Substitutions in a nanobody against a CAP-Gly domain-containing protein

The target is a CAP-Gly domain-containing protein from Micromonosporaceae.

Target sequence, possibly a single domain: MDRDDADRYPYRDRDLERVRPSELRVGDLVAHAGPAGSRMYCGDPVTFVAWAGFDPTWNCDTYRVEYRARWGEGYFVNPDRMHVYRVKTASEA

Starting nanobody, numbered sequentially along the chain: QVQLQESGGGLVQAGGSLRLSCTASGRTFSIYNMGWFRQAPGKEREFVATVDWLGGSTDYADSVKGRFTISRDNAKNTVYLQMNSLKPEDTAVYYCAALVFGYYGGSQPLQYWGQGTQVTVSS

Here is the predicted structure of the unmutated complex.
Amino acid sequence: MDRDDADRYPYRDRDLERVRPSELRVGDLVAHAGPAGSRMYCGDPVTFVAWAGFDPTWNCDTYRVEYRARWGEGYFVNPDRMHVYRVKTASEA
Amino acid sequence: QVQLQESGGGLVQAGGSLRLSCTASGRTFSIYNMGWFRQAPGKEREFVATVDWLGGSTDYADSVKGRFTISRDNAKNTVYLQMNSLKPEDTAVYYCAALVFGYYGGSQPLQYWGQGTQVTVSS
């Protein structure tokens, strides 16, 4: 077992909760997958969330979410119909 | 990058059932949110159903709720659409889609589409 992998991807399925992109708030830890098939996750702090327009193909609003990862800043623009995962807070665990 | 291949389309009578499959090849399937969309002749492509990458959340267009069920099997790199109580207005080309999000380096989310499979519902 590689100790660096456990440090980088400390979260497991039970640590995650489903949210819509529109429900993310700055400071939430949005979950990203570690090594393929490992079911290990990191939590990247959300730095910005905004409405990004309506998508008529998805028939819903979309949201731009920016986050800070270990290796740099990233973002996604996702339809609100697709839930994402955030790391549960201690009061919710 | 991912390649998507749909199967299971065909001709079916109204009231019947059909199960579509979409198999993904390429990099890790488990990082994609998956969806089904459809396009009838002369109409815009429209959302049908989606399932998140962990399989814990689904959503459906109002027109198919209660009749269609999306599911995924990450061990087989496959997403399914079970279509029950089919109606002539369900006739369309059905497309599988994968949405990658959370890409580092400022990349925008990528959306990949299959080639589509025809579903025809006759009365």
């Amino acid at each position: 077992m590689d100790r660096d992998d456990a440090d980088r991807y400390p979260y497991r399925d039970r640590d995650l909760e489903r949210v819509r992109p529109s429900e993310l708030r700055v400071g939430d830890l949005v979950a990203h997958a570690g090594p393929a098939g490992s079911r290990m996750y990191c939590g990247d702090p959300v730095t910005f969330v905004a409405w990004a327009g309506f998508d008529p193909t998805w028939n819903c609003d979309t949201y731009r979410v920016e986050y800070r990862a270990r290796w740099g800043e990233g973002y996604f623009v996702n339809p609100d119909r697709m839930h994402v995962y955030r790391v549960k807070t201690a009061s919710e665990a | 990058q991912v390649q998507l291949q749909e199967s299971g389309g065909g001709l079916v009578q109204a009231g019947g059932s059909l199960r579509l499959s979409c198999t993904a090849s390429g990099r890790t399937f488990s990082i994609y949110n998956m969806g089904w969309f459809r396009q009838a002749p002369g109409k815009e492509r429209e959302f049908v159903a989606t399932v998140d990458w962990l399989g814990g959340s689904t959503d459906y267009a109002d027109s198919v709720k209660g009749r269609f069920t999306i599911s995924r099997d990450n061990a087989k790199n496959t997403v399914y659409l079970q279509m029950n109580s089919l109606k002539p207005e369900d006739t369309a080309v059905y497309y599988c889609a994968a949405l990658v999000f959370g890409y580092y380096g400022g990349s925008q989310p990528l959306q990949y589409w299959g080639q589509g499979t025809q579903v025809t519902v006759s009365s």

All structures and binding outcomes here are computational estimates, and none has been measured.

1. The first mutant is Thr50→Arg + Asp59→Asn. In the binder's CDR2, Thr50 rests against target Trp58, and Asp59 forms a salt bridge with target Arg81. The mutant is predicted to bind more weakly, so the starting sequence remains the working design. No reliable pose emerges. Adding a positive charge and removing a negative one near Arg81 is a plausible cause.

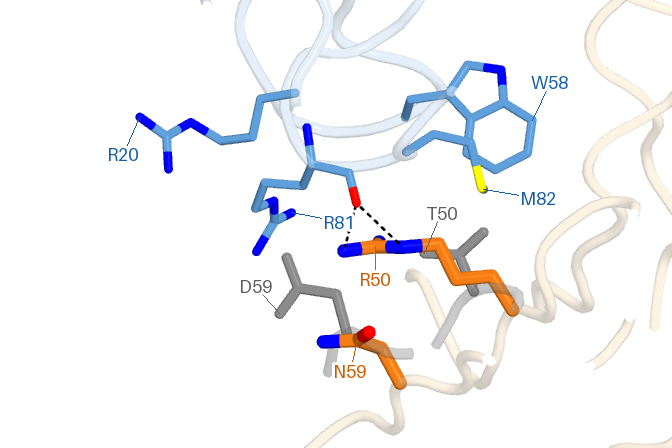
Thr50→Arg + Asp59→Asn near target Trp58 and Arg81, with old side chains in gray, new ones in orange and target residues in blue. In every panel, a dashed line is a polar contact in that particular model; the discussion ignores those that don't recur across predictions.

2. Phe101→Val + Gln108→Trp changes CDR3, where Phe101 touches target Asn78 and Val84, and Gln108 touches target Tyr75. Predicted binding is about the same, and the working design stays. Val101 has no steady partner, while Trp108 lies against target Val77. The new aromatic contact may offset the lost one, or neither may matter much in this pose.

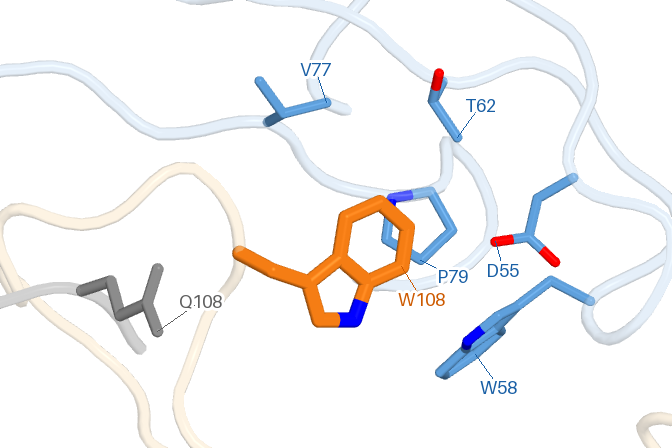
Gln108→Trp near target Val77 and Pro79, with the old binder laid onto the new pose.

3. Trp53→Arg + Phe101→Arg replaces two aromatic residues: Trp53 in CDR2, which lies on target Tyr85, and Phe101, beside target Asn78 and Val84. This is expected to be a weaker binder and is set aside. The complex cannot be modelled with confidence, but charged side chains are probably poor replacements for rings that cover largely nonpolar surface.

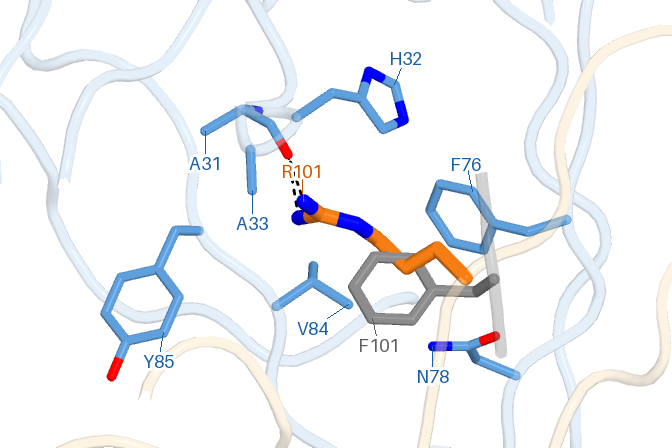
Phe101→Arg among target Asn78, Val84 and Tyr85.

4. In Leu54→Lys + Ser107→Arg, the CDR2 leucine contacts target Tyr41 and Tyr85, while the CDR3 serine only grazes target Tyr75. The prediction is essentially unchanged, and neither substitution is kept. Lys54 still touches Tyr85 and forms a salt bridge with target Asp13. Arg107 makes little contact, and binder Tyr103 loses its backbone hydrogen bond to target Tyr67. Gains and losses may cancel.

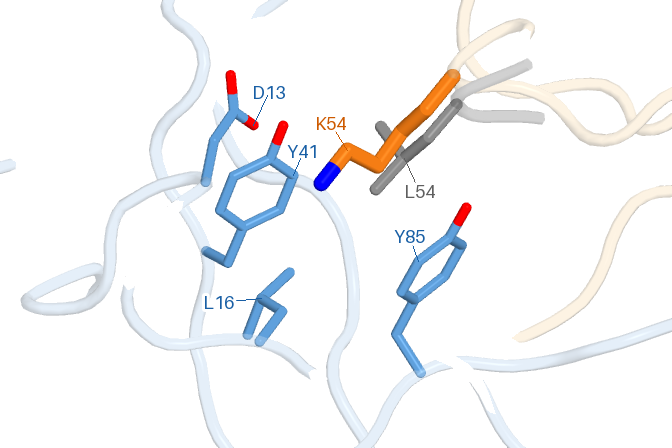
Leu54→Lys with target Asp13, Leu16, Tyr41 and Tyr85.

5. Next comes Ser57→Asp + Val100→Leu. Ser57 in CDR2 touches and hydrogen-bonds to target His83, whereas Val100 in CDR3 has no steady contact. The mutant is predicted to bind more tightly and becomes the working design. The pose shifts: Asp57 lies against target Arg18, binder Asp52 gains a salt bridge to that arginine, and binder Leu54 reaches target Asp13 and Leu16. Some contacts go, including the backbone hydrogen bond from binder Gly56 to Arg18, and Leu100 only brushes target Met82. More negative charge around Arg18 is a likely benefit, though the two substitutions cannot be separated.

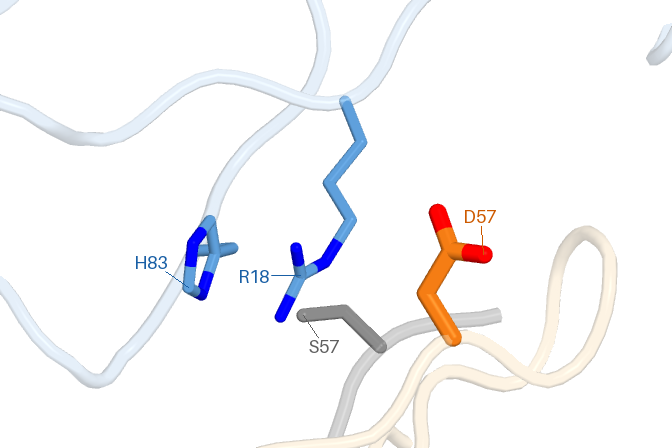
Ser57→Asp beside target Arg18 and His83.

6. Leu54→Ala + Tyr103→Arg alters a leucine that now contacts target Asp13, Leu16 and Tyr85, and a CDR3 tyrosine that skims target His32 and Ala33. Weaker binding is predicted, and the pair is dropped. Neither new residue holds a steady contact, and binder Tyr104 leaves target Trp71. Alanine is probably too short to fill the leucine's place, although the disturbance in CDR3 may also contribute.

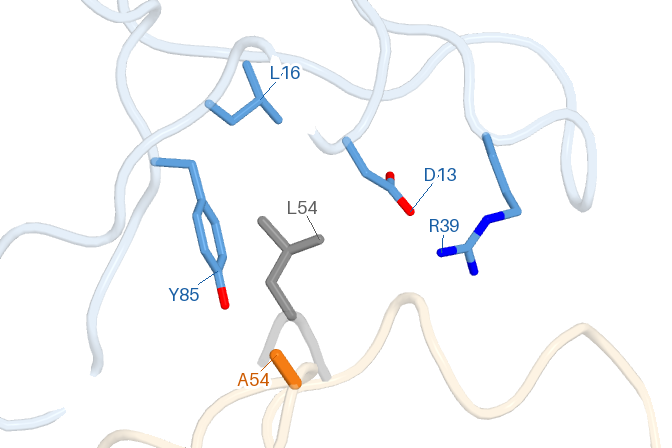
Leu54→Ala with target Asp13, Leu16 and Tyr85.

7. Asp57→Trp + Leu100→Trp puts large rings where the aspartate meets target Arg18 and the leucine lightly touches target Met82. The result is expected to be a weaker binder than the working design. Trp57 contacts Arg18 and target His83, Trp100 finds no steady partner, and binder Leu54 loses target Leu16. Extra bulk seems not to make up for a negative charge near the arginine.

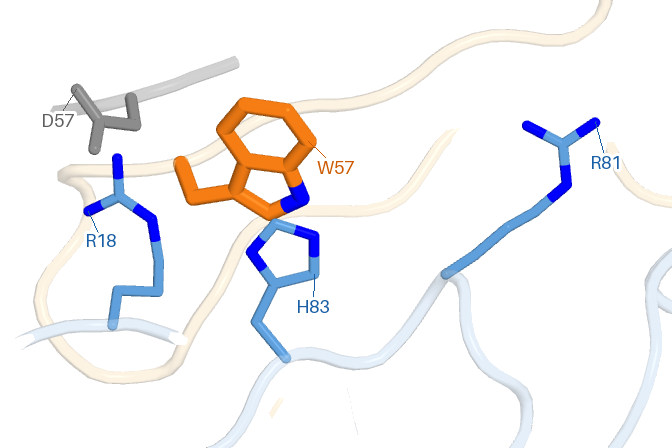
Asp57→Trp near target Arg18, Arg81 and His83.

8. Trp53→Arg + Phe101→Arg is now made in the shifted pose. Here Trp53 contacts target Asp13, Tyr41 and Tyr85, and Phe101 contacts target Tyr41, Val84 and Tyr85. The mutant is predicted to bind far more weakly and is discarded. There is no dependable structure to inspect. Both rings had settled on the same two target tyrosines, so replacing them together probably dismantles a shared aromatic cluster.

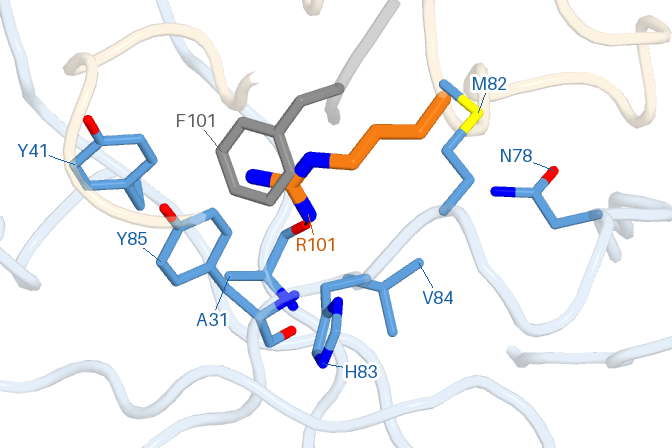
Phe101→Arg among target Tyr41, Val84 and Tyr85.

9. In Asp59→Ala + Gly102→Asp, the original aspartate pairs with target Arg81, and the CDR3 glycine makes a backbone-to-backbone hydrogen bond with target Ala33. A weaker binder is expected, so the working design stands. Ala59 scarcely reaches Arg81, and Asp102 leans on target His32 without the backbone bond. Binder Leu54 also loses target Asp13 and Leu16. These losses apparently outweigh gains elsewhere, such as a hydrogen bond from binder Asp57 to target His83.

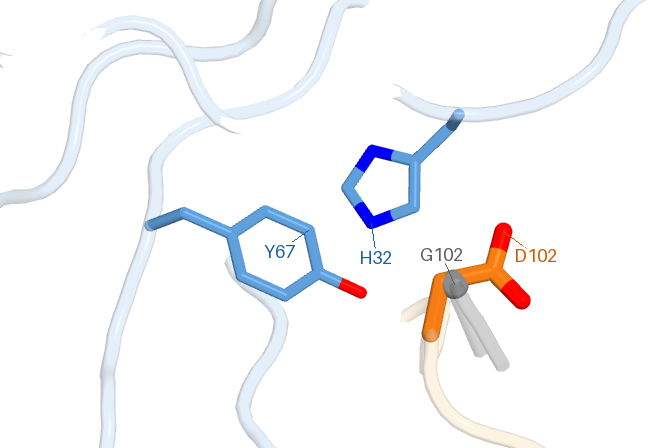
Gly102→Asp near target His32 and Tyr67, with the old binder laid onto the new pose.

10. Phe29→Val + Thr50→Phe combines a CDR1 position that has no steady target contact with the threonine on target Trp58. This mutant is predicted to bind more weakly and is not kept. Phe50 touches both Trp58 and target Met82, and binder Asp57 gains target His83, but the salt bridge from binder Asp52 to target Arg18 disappears. The larger side chain may displace CDR2, or Phe29 may be needed to support the binder's own fold.

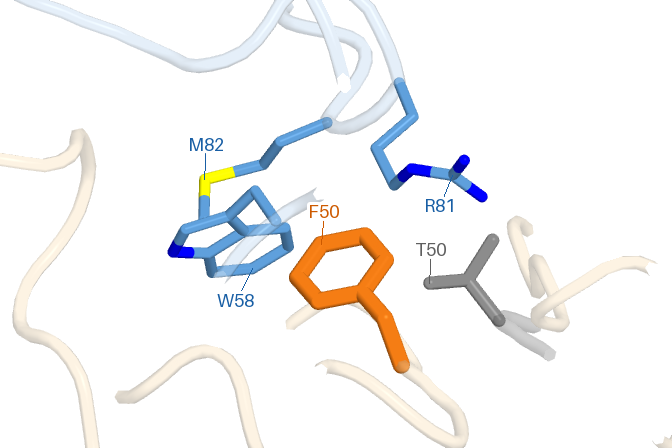
Thr50→Phe with target Trp58, Arg81 and Met82.

11. Asp52→Trp + Tyr103→Leu replaces the CDR2 aspartate that bridges to target Arg18 and the tyrosine at the edge of target His32 and Ala33. The prediction is for weaker binding, leaving the working design as it is. Trp52 lies against Arg18 and target His83 and hydrogen-bonds to the His83 backbone, while Leu103 only grazes His32. As in mutant 7, a ring may be a poor exchange for an acid beside Arg18.

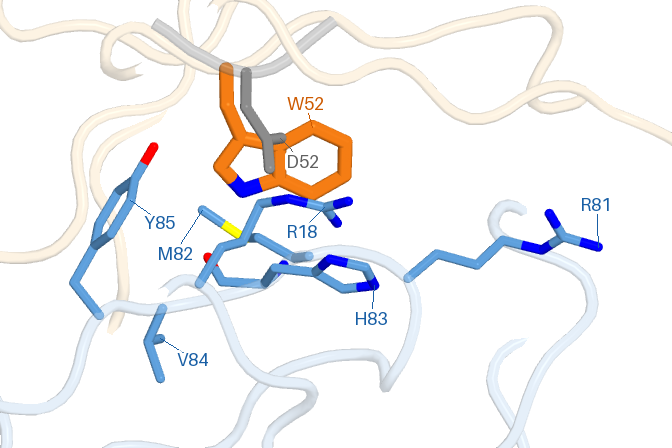
Asp52→Trp near target Arg18, His83 and Tyr85.

12. Asp57→Glu + Leu100→Asn lengthens the acid resting on target Arg18 and makes the residue skimming target Met82 polar. The mutant is expected to be a stronger binder, and both substitutions enter the working design. Glu57 forms a salt bridge with Arg18, while Asn100 remains only marginally in contact with Met82. Glutamate's longer reach is a plausible explanation, but removing a mostly unused hydrophobic side chain could also help.

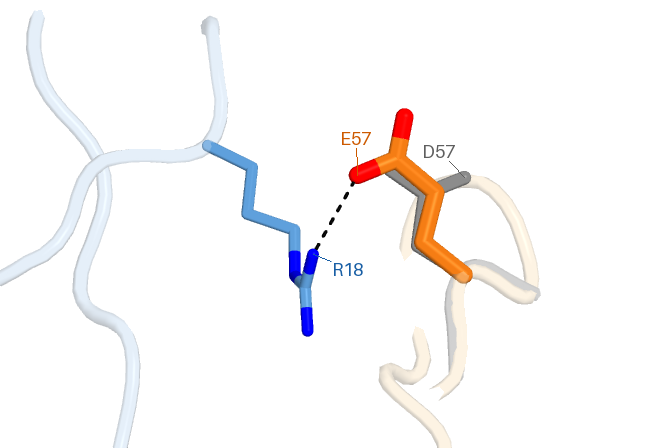
Asp57→Glu beside target Arg18.

13. Phe101→Leu + Gly105→Ala acts on CDR3, where Phe101 sits against target Tyr41 and Tyr85, and Gly105 brushes target Tyr67 and Tyr75. Much weaker binding is predicted, and the pair is rejected. Leu101 leaves both tyrosines and only skims target His32 and His83, while Ala105 meets target Trp71. Binder Asn33 loses a hydrogen bond to Tyr85, and binder Tyr104 loses His32. Leucine may fail to reproduce the ring's flat packing, and alanine may restrict the loop.

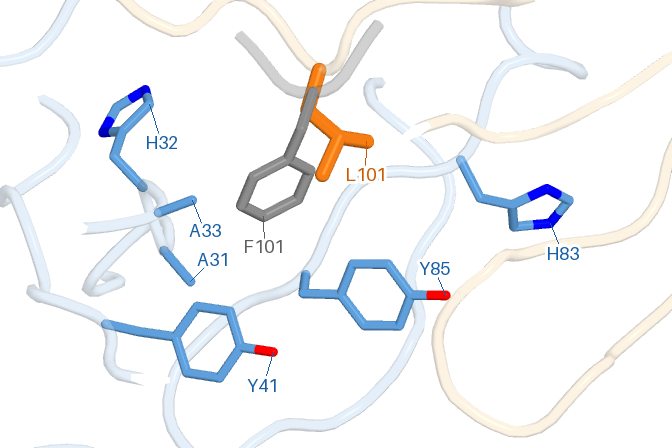
Phe101→Leu among target His32, Tyr41, His83 and Tyr85.

14. Glu57→Arg + Phe101→Gln reverses the charge paired with target Arg18 and puts an amide in place of the ring on target Tyr41 and Tyr85. It is predicted to bind more weakly than the working design. Arg57 still lies against Arg18, bringing two positive charges together. Gln101 makes only glancing contacts, and binder Trp53 loses target Asp13 and Arg39. Repulsion and lost aromatic packing probably both contribute.

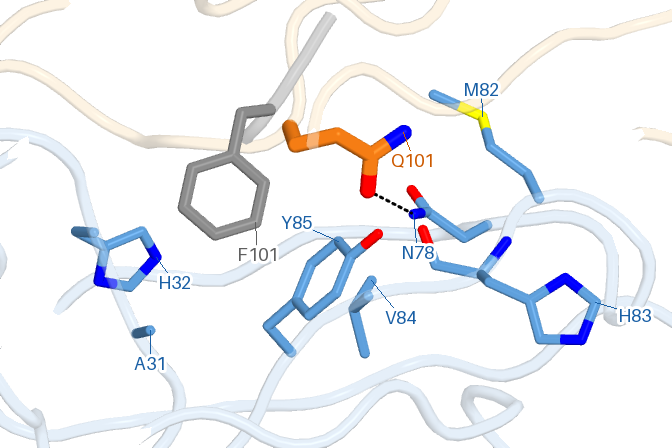
Phe101→Gln near target His32, Met82, His83 and Val84.

15. In Leu99→Arg + Gly105→Leu, the CDR3 leucine nestles against target Trp58 and Met82, and the glycine lies just within reach of target Tyr67 and Tyr75. The mutant is expected to be a far weaker binder and is set aside. No trustworthy pose is found. A charge in the hydrophobic patch could be costly, as could a bulky residue where the loop had glycine.

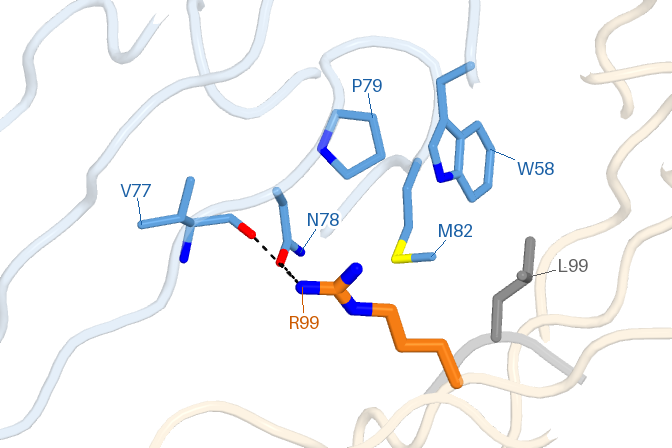
Leu99→Arg with target Trp58, Val77 and Met82.

16. Thr28→Leu + Asp52→Asn changes a CDR1 threonine touching target Ala36 and an aspartate that both bridges to target Arg18 and hydrogen-bonds to target Tyr85. Binding is predicted to be much weaker, so neither is kept. The new contacts cannot be assigned confidently. Asparagine keeps aspartate's size without its charge, which, with mutant 11, suggests that the acid matters, although Leu28 may share the blame.

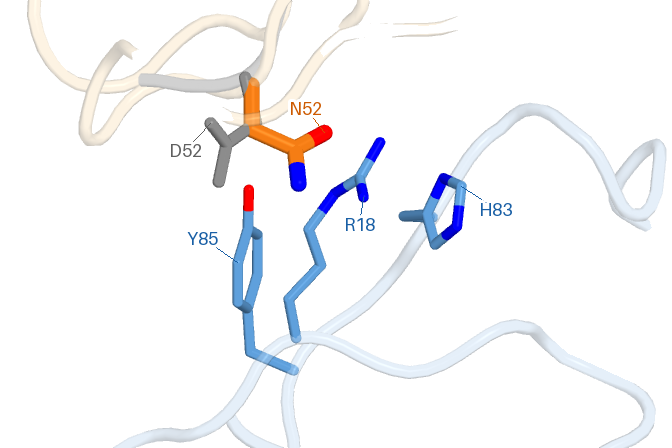
Asp52→Asn near target Arg18, His83 and Tyr85, with the mutant laid onto the earlier design's pose.

17. Leu54→Phe + Gly102→Lys enlarges the leucine on target Asp13, Leu16 and Tyr85, and the glycine that now grazes target His32. A far weaker binder is expected, and the working design stays. Phe54 keeps Asp13 and Tyr85 but misses Leu16, and Lys102 touches target Ala33. Binder Trp53 loses target Asp13 and Arg39, and binder Asn33 loses its hydrogen bond to Tyr85. The added bulk may push these neighbours out of position.

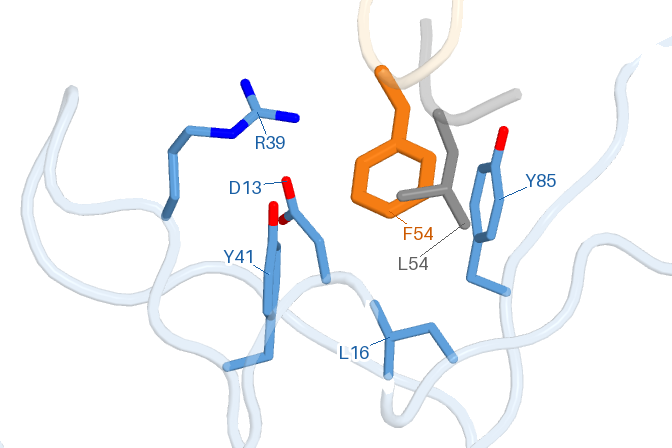
Leu54→Phe with target Asp13, Leu16, Arg39 and Tyr85.

18. Leu99→Trp + Tyr103→Glu replaces the leucine on target Trp58 and Met82, and a tyrosine that again has a backbone hydrogen bond to target Tyr67. Predicted binding hardly changes, and the pair is not adopted. Trp99 keeps both of the leucine's partners, while Glu103 lacks the hydrogen bond and only brushes target Ala33. Position 99 seems to accept a larger hydrophobic residue, and position 103 may contribute little, unless opposing effects cancel.

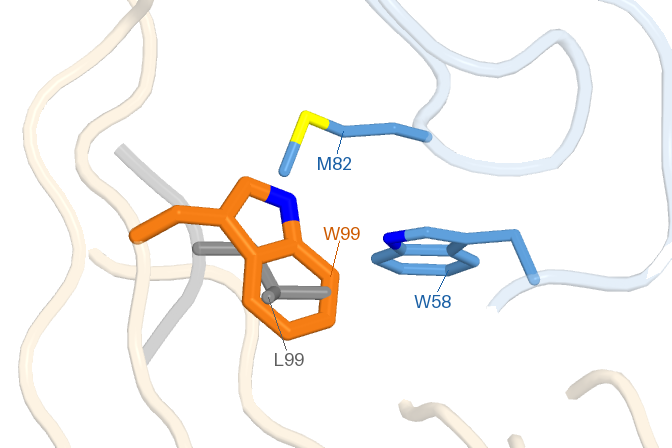
Leu99→Trp beside target Trp58 and Met82.

19. Trp53→Tyr + Glu57→Asp changes the ring spanning target Asp13, Arg39, Tyr41 and Tyr85, and shortens the acid bridged to target Arg18. The mutant is predicted to bind more tightly and becomes the working design. Tyr53 touches Asp13 and Tyr85 and adds a hydrogen bond to Asp13. Asp57 stays against Arg18, but neither it nor binder Asp52 now forms a salt bridge there. Binder Leu54 loses target Leu16, while binder Arg45 and Gln111 gain packing against target Thr57 and Trp58, respectively. The new hydrogen bond and packing may outweigh the lost bridges. Together with mutant 12, this leaves open which acid better suits position 57.

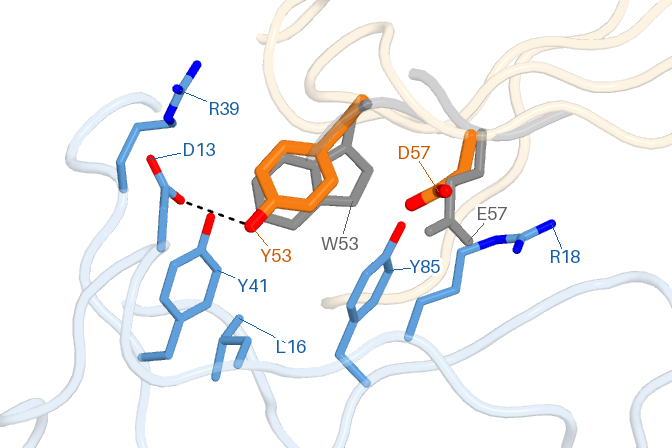
Trp53→Tyr + Glu57→Asp with target Asp13, Arg18, Tyr41 and Tyr85.

Mutant 19 is the best design overall. It differs from the start by Trp53→Tyr + Ser57→Asp + Val100→Asn and is expected to be a far stronger binder, although confidence in its modelled interface is only moderate.

Final sequence: QVQLQESGGGLVQAGGSLRLSCTASGRTFSIYNMGWFRQAPGKEREFVATVDYLGGDTDYADSVKGRFTISRDNAKNTVYLQMNSLKPEDTAVYYCAALNFGYYGGSQPLQYWGQGTQVTVSS

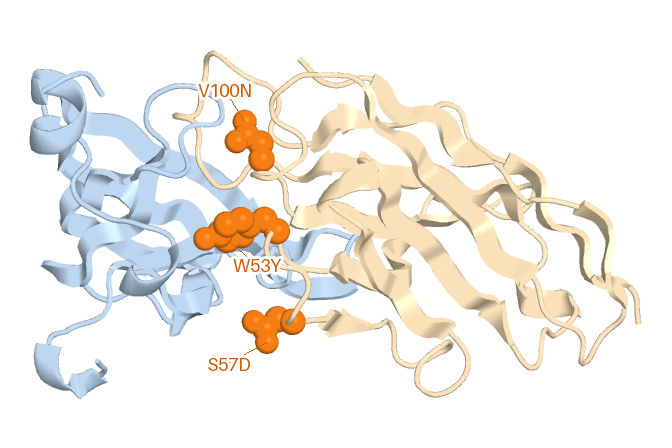
The whole final complex, with the target in pale blue, the binder in pale orange and side chains that differ from the start as orange spheres.

Against this target, the predictions favor acidic CDR2 residues facing its arginines: Asp52 and either Asp or Glu at binder position 57 near target Arg18, and Asp59 opposite target Arg81. They also favor aromatic residues around target Tyr85. In the best design these are binder Tyr53, which hydrogen-bonds to target Asp13, and Phe101, which also covers target Tyr41. Nearby, binder position 54 suits leucine and appears to tolerate lysine.

Target Trp58 is covered by the binder's framework residues Phe37 and Phe47, a small Thr50 and a hydrophobic residue at 99, where Leu or Trp appears acceptable. In CDR3, Gly102 bonds to the backbone of target Ala33, and Tyr104, never substituted, contacts target His32, Tyr67, Ala69 and Trp71 and hydrogen-bonds to target Asp44.

The predictions disfavor mutants with arginine at binder positions 50, 53, 57 or 99, loss of the CDR2 acids, or larger residues in place of Gly102 and Gly105. Replacing Phe101 is tolerated only in the starting design, as valine alongside Trp108. Since every mutant carries two substitutions, each of these preferences is an inference from paired changes.